The target is the RrmJ-type SAM-dependent methyltransferase domain of Drosophila melanogaster cap-specific mRNA (nucleoside-2'-O-)-methyltransferase 1: IFLNRAAVKMANIDSMCNFMFTNPRDPAGQTLVAPDELLYFTDMCAGPGGFSEYVLYRKSWEAKGFGFTLRGANDFKLEKFFAASPESFDTFYGVKEDGNIFDESNQDSLNEYIRMHTPQGVHFAMADGGFSVEGQKNIQEILSKQLYLCQFLTALKILRPNGSFVCKVFDLFTPFSVGLVYLMYKCFQQIAIIKPNSSRPANSERYLVCKYKR

The starting binder is a 124-residue nanobody, numbered sequentially along its chain: EVQLVESGGGVVQPGGSLRLSCAASGFTSIPEYMYWYRQAAGIERELIASISIEGRTYYVDSVKGRFTISRDNSENTMYLQMNSLRAEDTGLYYCAALTEDRETENLFLVGFYWGQGTLVTVSS

This is the structural model for those sequences.
Amino acid sequence: IFLNRAAVKMANIDSMCNFMFTNPRDPAGQTLVAPDELLYFTDMCAGPGGFSEYVLYRKSWEAKGFGFTLRGANDFKLEKFFAASPESFDTFYGVKEDGNIFDESNQDSLNEYIRMHTPQGVHFAMADGGFSVEGQKNIQEILSKQLYLCQFLTALKILRPNGSFVCKVFDLFTPFSVGLVYLMYKCFQQIAIIKPNSSRPANSERYLVCKYKR
Amino acid sequence: EVQLVESGGGVVQPGGSLRLSCAASGFTSIPEYMYWYRQAAGIERELIASISIEGRTYYVDSVKGRFTISRDNSENTMYLQMNSLRAEDTGLYYCAALTEDRETENLFLVGFYWGQGTLVTVSS
């Protein structure tokens, strides 16, 4: 029923985590979503929005998403979302209107926009480490490091206490990537490294899942 | 209880070789990633080599070509073969592991686990 592989992966991850994203709870087991509150989430992944499609499929009108990604070919493809009305998902591109997460003013304006709708912050945030950069290993590595760092920083800004974060990563080999995971380990009460069932065994793809922001 | 125990450190002359071992025990599952770190006097620990459960490896430039990381998942043991040792390789060598530790309802637990270190001295 899902339109793309990313939605299927997110469905698998949510299920493996006892629906911690679509039915989030605090460490004591109480729901984070108040009786009259929407489930709020932010999608910082490169388009077309498969993770958000899954969330909106499962929650329909009971969720509100905020999408933040670069304008252009990798933007969200909202006309292809299978679920829910347009009011359930806002694309936001920051004060500079380009979706550039490296720009701190864009990060801060995203946080402000989110806080106008939900003063406590979002229940969870999603990232995927950005987009492929063809041809140049050194450039790709530099851009990937900056992108991960900016996405993680933005997540820490926008998440409510006990909120959650999920990010696609690859092998955690380098001083940077291990250091980043360790930093998130300090910012959240629990983390996990998850390989979804749909991934091939030789694939280096993993998901860093962070639970219960401090 | 989770333990990482390093062994194989010692004193060796420049150009020599040592083989370090790290025995892992008490894990509910084989660690997804294992690492060797080293710490020279007055310096923070630095990652030098990494290995995944599937055997993919990574080395920092300063040891690439001289050090080889390997693991035996059946014995839950990791190794570091160190060849062409230099004075700047002197330091405490730590084993580290990143794995999930599972509980009944929640399948994600994470431990960044560290050993106590084994001393390697390269001196003329």
């Amino acid at each position: 029923i899902f339109l793309n592989r990313a939605a299927v992966k997110m469905a698998n991850i949510d299920s493996m985590c006892n629906f911690m994203f679509t039915n989030p709870r605090d460490p004591a087991g109480q729901t984070l979503v108040a009786p009259d509150e929407l489930l709020y989430f932010t999608d910082m992944c490169a388009g077309p929005g498969g993770f958000s499609e899954y969330v909106l499929y499962r929650k329909s009108w009971e969720a509100k998403g905020f999408g933040f990604t670069l304008r252009g070919a990798n933007d969200f493809k909202l006309e292809k979302f299978f679920a829910a009305s347009p009011e359930s998902f806002d694309t936001f591109y920051g004060v500079k209107e380009d979706g550039n997460i490296f720009d701190e003013s864009n990060q801060d304006s995203l946080n402000e926009y989110i806080r106008m709708h939900t003063p406590q912050g979002v229940h969870f945030a999603m990232a995927d480490g950005g987009f492929s950069v063809e041809g140049q290993k050194n450039i790709q590595e530099i851009l990937s490091k900056q992108l991960y760092l900016c996405q993680f920083l933005t997540a820490l800004k926008i998440l409510r206490p006990n909120g959650s974060f999920v990010c696609k990563v690859f092998d955690l080999f380098t001083p940077f990537s291990v250091g980043l995971v360790y930093l998130m380990y300090k910012c959240f009460q629990q983390i996990a490294i998850i390989k979804p069932n749909s991934s091939r065994p030789a694939n280096s793809e993993r998901y860093l899942v962070c639970k219960y922001k401090r | 209880e989770v333990q990482l125990v390093e062994s194989g450190g010692g004193v060796v002359q420049p150009g020599g070789s040592l083989r370090l071992s790290c025995a892992a025990s008490g894990f509910t599952s084989i660690p997804e990633y294992m690492y060797w770190y080293r710490q020279a006097a007055g310096i923070e620990r630095e990652l030098i080599a990494s290995i995944s459960i599937e055997g993919r490896t990574y080395y920092v430039d300063s040891v690439k070509g001289r050090f080889t990381i390997s693991r035996d998942n059946s014995e839950n043991t990791m190794y570091l073969q160190m060849n062409s040792l230099r004075a700047e390789d002197t330091g405490l060598y730590y084993c580290a592991a990143l794995t999930e530790d599972r509980e009944t309802e929640n399948l994600f637990l994470v431990g960044f686990y560290w050993g106590q270190g084994t001393l390697v001295t390269v001196s003329s």

The site combines target helix residues (M16, P175, V178, V181, Y182, Y185), a strand from Q190 to I194, and loops spanning L172 to T174 and K195 to S198. Initially, binder Y33, Y35 and CDR2 gather around target L172 and F173, flanked by salt bridges to D171 and R206, while CDR3 lies against the strand and helices. None of these binders has been made or assayed; all structures and binding effects are computed.

The first mutant, L107V, leaves predicted binding essentially unchanged. Leucine at this CDR3 position only grazes target M16, and valine similarly brushes M16 and A192, so there seems to be little packing at stake. The starting design remains the current lead.

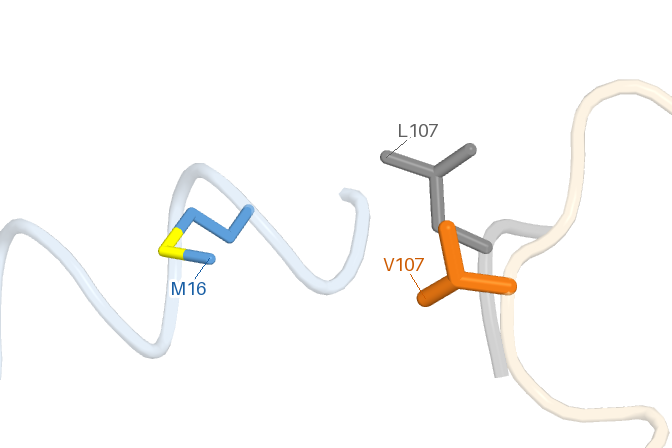
L107V beside target M16, with the old side chain in gray, the new one in orange and the target in blue. In every panel, a dashed line is a polar contact in that particular model; a bond that most other predictions lack is treated as absent in the text.

With Y35L/L109K/V110F, predicted binding is greatly reduced. In CDR1, leucine still touches target V178 but has no hydroxyl to hydrogen-bond to the L172 backbone. In CDR3, K109 makes scant contact, and F110 trades valine's packing against target I191 and A192 for Y185, Q189 and Q190. Either the lost bond or the added bulk could be responsible, and the set is discarded.

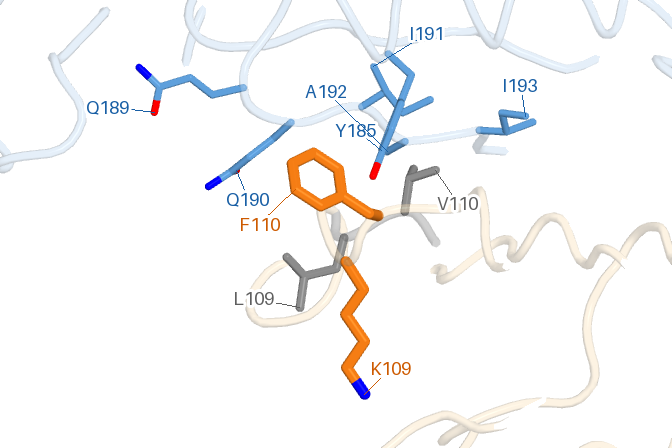
V110F and L109K near target Y185 and Q189 to I193.

L98F/F112M makes no appreciable difference to predicted binding. Within CDR3, M112 retains target V178 but gives up V181 and Y182, while F98 moves from I193 to V178 and V181. The new ring may partly cover the helix surface that the old one vacates. Neither replacement is kept.

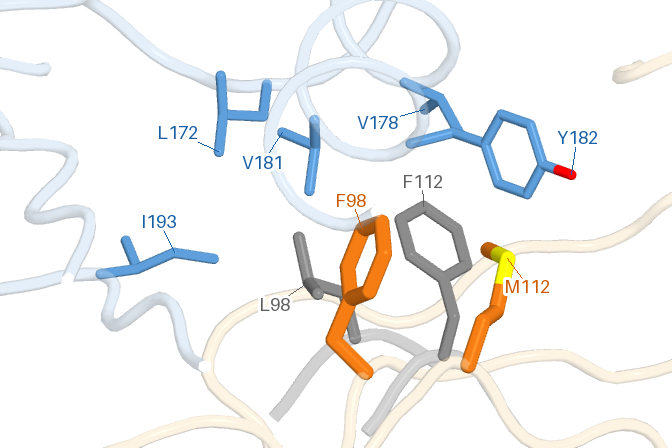
F112M and L98F among target L172, V178, V181, Y182 and I193.

Predicted binding is reduced by the CDR3 combination E100M/E105Y/F112I. M100 settles against target I193 and Y105 reaches S15, M16 and N18, but I112 holds only Y182, losing V178 and V181. Poorer coverage of the helix plausibly outweighs the gains, although the replacements are not tested separately. The starting design stays.

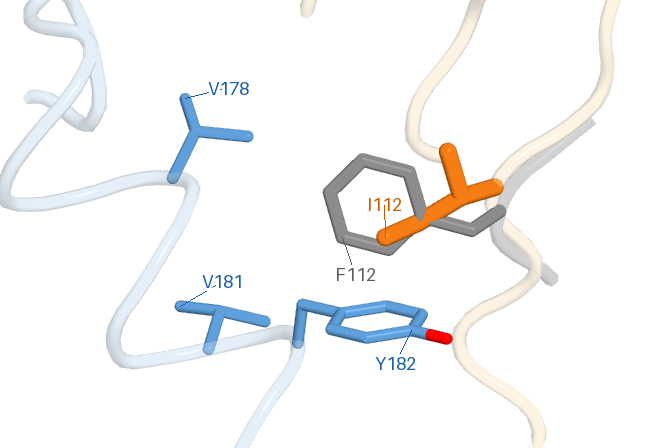
F112I facing target V178, V181 and Y182.

The mutant L109N/G111Y improves predicted binding and becomes the current lead. Neither original CDR3 residue has a steady contact, and N109 and Y111 merely skim target I191 and Y185, respectively, so direct contacts explain little. Between them, binder V110 gains packing against target I193, which suggests an effect on how the loop sits.

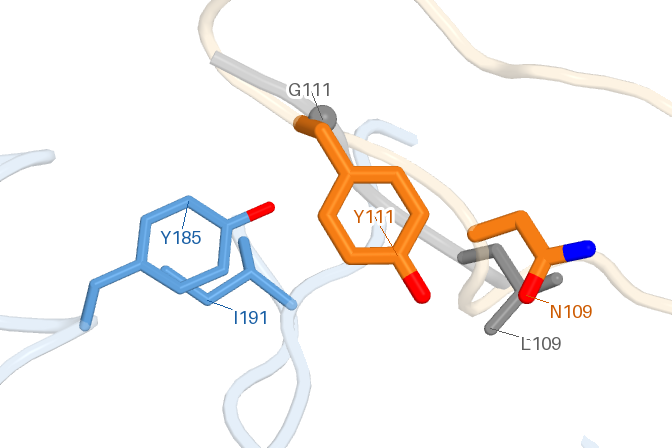
G111Y and L109N with target Y185 and I191.

Repeated in this background, L107V gives improved predicted binding and is carried forward. Leucine's glancing contacts with target M16, I191, A192 and I194 give way to valine packed against I194, and the pose shifts. Binder N106 gains contact with target M16 and a backbone hydrogen bond to K195, while binder E100 forms a salt bridge with that lysine. In exchange, binder E32 and Y33 release target R206 and D171. The shorter side chain may let CDR3 lie closer along the strand, a benefit that apparently depends on the neighboring replacements.

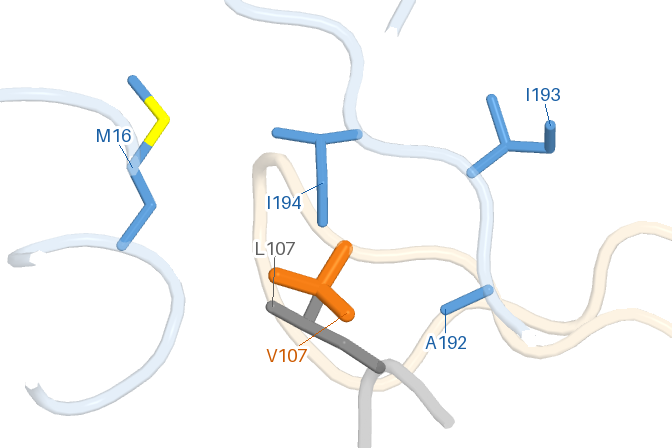
L107V with target M16, A192, I193 and I194.

For Y33V/E100L/F108Y, predicted binding is improved, making this mutant the current lead. V33 in CDR1 preserves tyrosine's packing against target L172 and F173. In CDR3, Y108 keeps the backbone hydrogen bond to target I193 and the contact with K195 that phenylalanine has in the shifted pose. The clearest change is at binder position 100, where salt bridges to target K195 and R206 are exchanged for hydrophobic contact with I193. Exposed salt bridges often contribute little because water competes for the charges, but no single replacement can be credited.

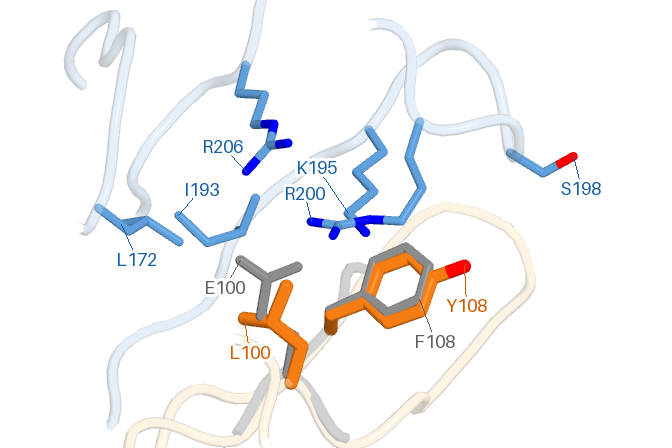
F108Y and E100L amid target residues including I193, K195 and R206.

R56G, in CDR2, leaves predicted binding about the same. Glycine loses arginine's contact with target F173, as does nearby binder Y58, while binder E32 regains its salt bridge to target R206. The arginine appears dispensable, or its loss is compensated. The current lead retains it.

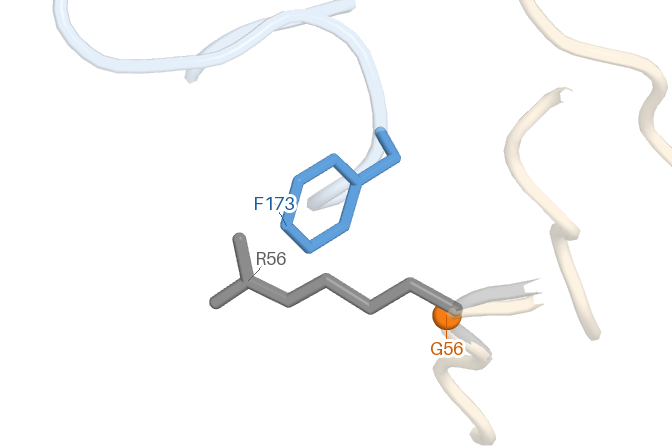
R56G next to target F173.

A slight reduction in predicted binding follows Y58W/Y108F/V110I, which is not adopted. W58 in CDR2 keeps target F173 and P175 but loses T174. F108 maintains its backbone bond yet no longer rests against target K195, and I110 reproduces valine's contacts with the strand. Elsewhere, binder L100 loses target I193 and binder N106 loses its hydrogen bond to the target P196 backbone, suggesting a small displacement of CDR3.

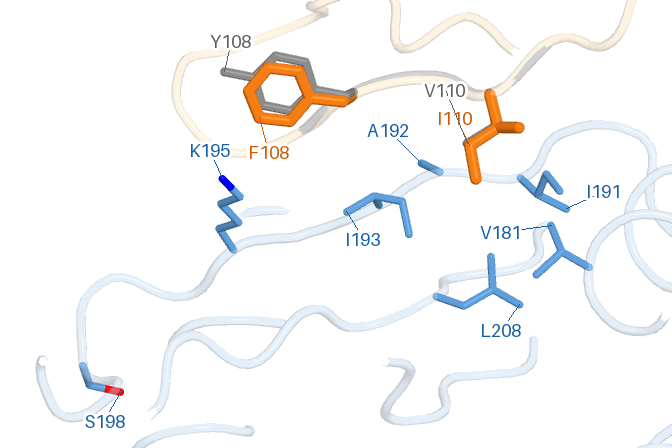
V110I and Y108F along target I191 to I193, with V181 and K195.

When Y108F/V110I is made with Y58 left in place, predicted binding is sharply reduced, and the pair is rejected. Both residues preserve their predecessors' contacts, but binder L100 and N106 again lose their links to target I193 and P196. The extra carbon at position 110 or the missing hydroxyl at 108 may disturb the surrounding loop. W58 seems to soften the penalty in the previous mutant, though the contacts do not show why.

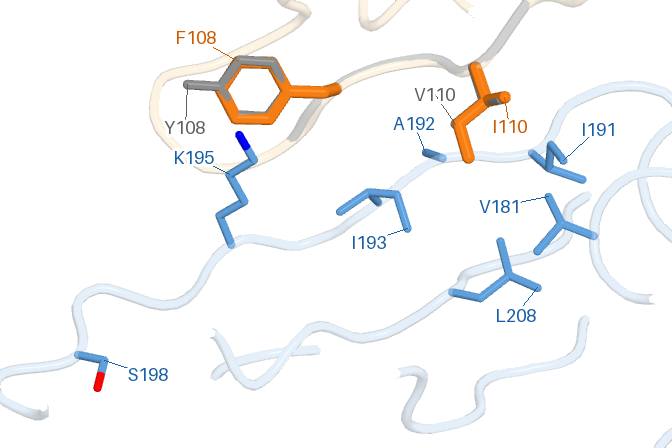
V110I and Y108F with target residues including I191, A192, I193 and K195.

The single replacement F112Y greatly reduces predicted binding. In the current lead, this CDR3 phenylalanine lies against target V181, Y182 and Y185, and its backbone hydrogen-bonds to Y185. Tyrosine exchanges V181 for V178 and loses that bond, while binder L100, N106 and Y108 also shed contacts. A hydroxyl is probably hard to accommodate on this largely hydrophobic surface, and phenylalanine stays.

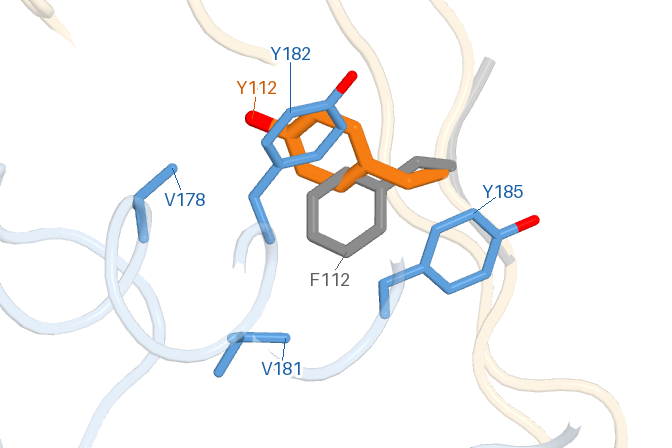
F112Y against target V178, V181, Y182 and Y185.

With N106D/Y111P, predicted binding is severely reduced. In the current lead, N106 touches target M16 and hydrogen-bonds to the backbone of K195 and P196, whereas Y111 only brushes Y185. The mutant cannot be placed reliably on the target, so its contacts are unknown. Aspartate lacks asparagine's side-chain hydrogen-bond donor, and proline constrains the backbone between binder V110 and F112. Either could unseat CDR3, and neither is retained.

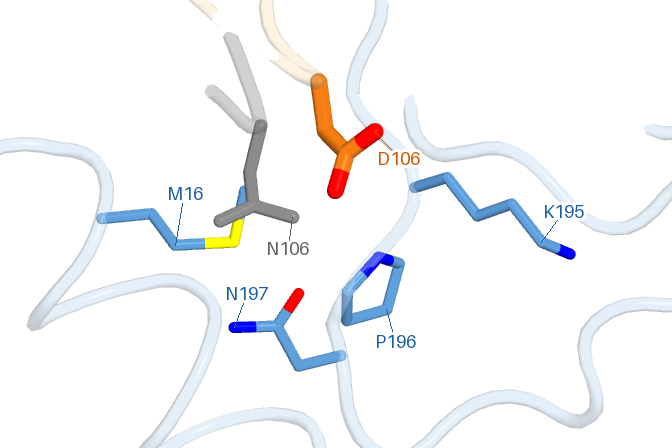
N106D near target M16, K195, P196 and N197.

V110L produces a large reduction in predicted binding. Leucine keeps the backbone bond to target I191 and the packing against I191 and I193, but leaves A192 and extends to V181 and Y185. Meanwhile, binder S50 and Y58 lose their packing against target F173, and binder N106 loses its bond to target P196. The longer side chain seems to gain local contacts at the expense of the wider fit, so valine remains.

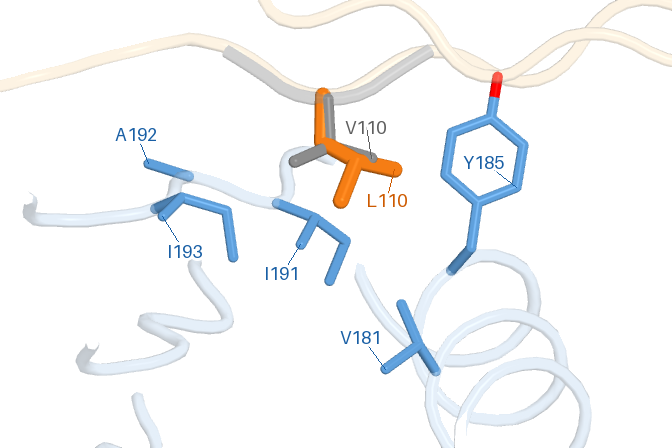
V110L with target V181, Y185 and I191 to I193.

Predicted binding is reduced for V33H, which is also set aside. Histidine touches target F173 but not L172, and binder Y35 and S50 lose their hydrogen bonds to the backbone of that target loop. Size alone is an unlikely cause, since tyrosine contacts both residues from this position. The polar imidazole may be a poorer partner for these hydrophobic side chains.

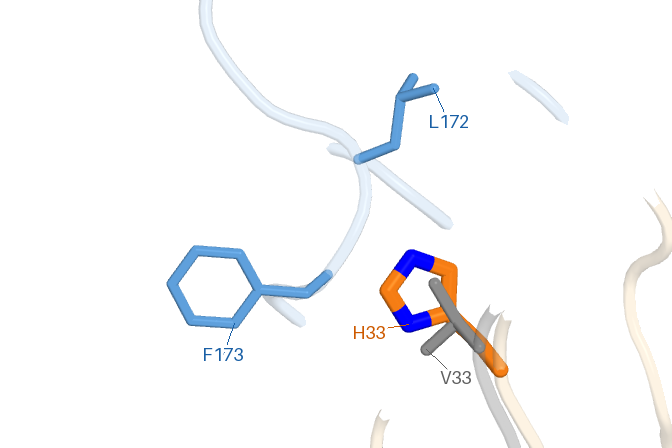
V33H beside target L172 and F173.

The best design overall carries Y33V/E100L/L107V/F108Y/L109N/G111Y, and its predicted binding is greatly improved over the start, with a confidently modelled interface. Its sequence is: EVQLVESGGGVVQPGGSLRLSCAASGFTSIPEVMYWYRQAAGIERELIASISIEGRTYYVDSVKGRFTISRDNSENTMYLQMNSLRAEDTGLYYCAALTLDRETENVYNVYFYWGQGTLVTVSS

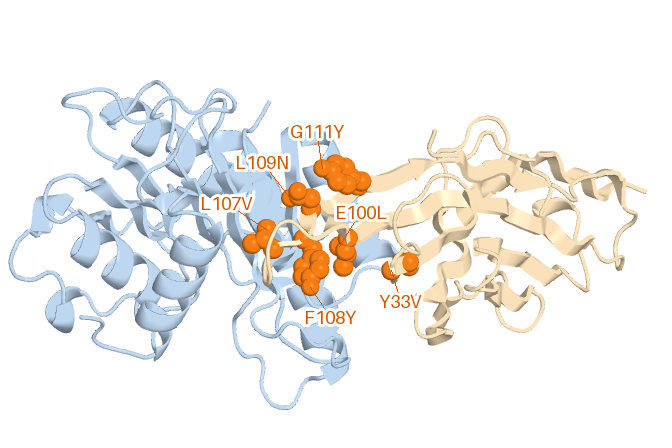
The final complex, with the target in pale blue, the binder in pale orange and the side chains that differ from the start as orange spheres.

Against this target, the predictions favor a CDR3 that pairs with the strand and its adjoining loop, with binder N106, Y108 and V110 making backbone hydrogen bonds to target K195, I193 and I191, respectively. The preferred binder side chains are an amide at 106, compact valines at 107 and 110, and phenylalanine at 112 against the helix. Binder N109 and Y111 are favored as a pair, and V33, L100 and Y108 as a group. Around target L172 to P175, the modelled interface uses a nonpolar residue at binder position 33, hydroxyls at 35 and 50, and an aromatic ring at 58, while the initial salt bridges appear expendable. The predictions argue against enlarging binder V110, adding a hydroxyl to F112, placing histidine at 33, or combining aspartate at 106 with proline at 111.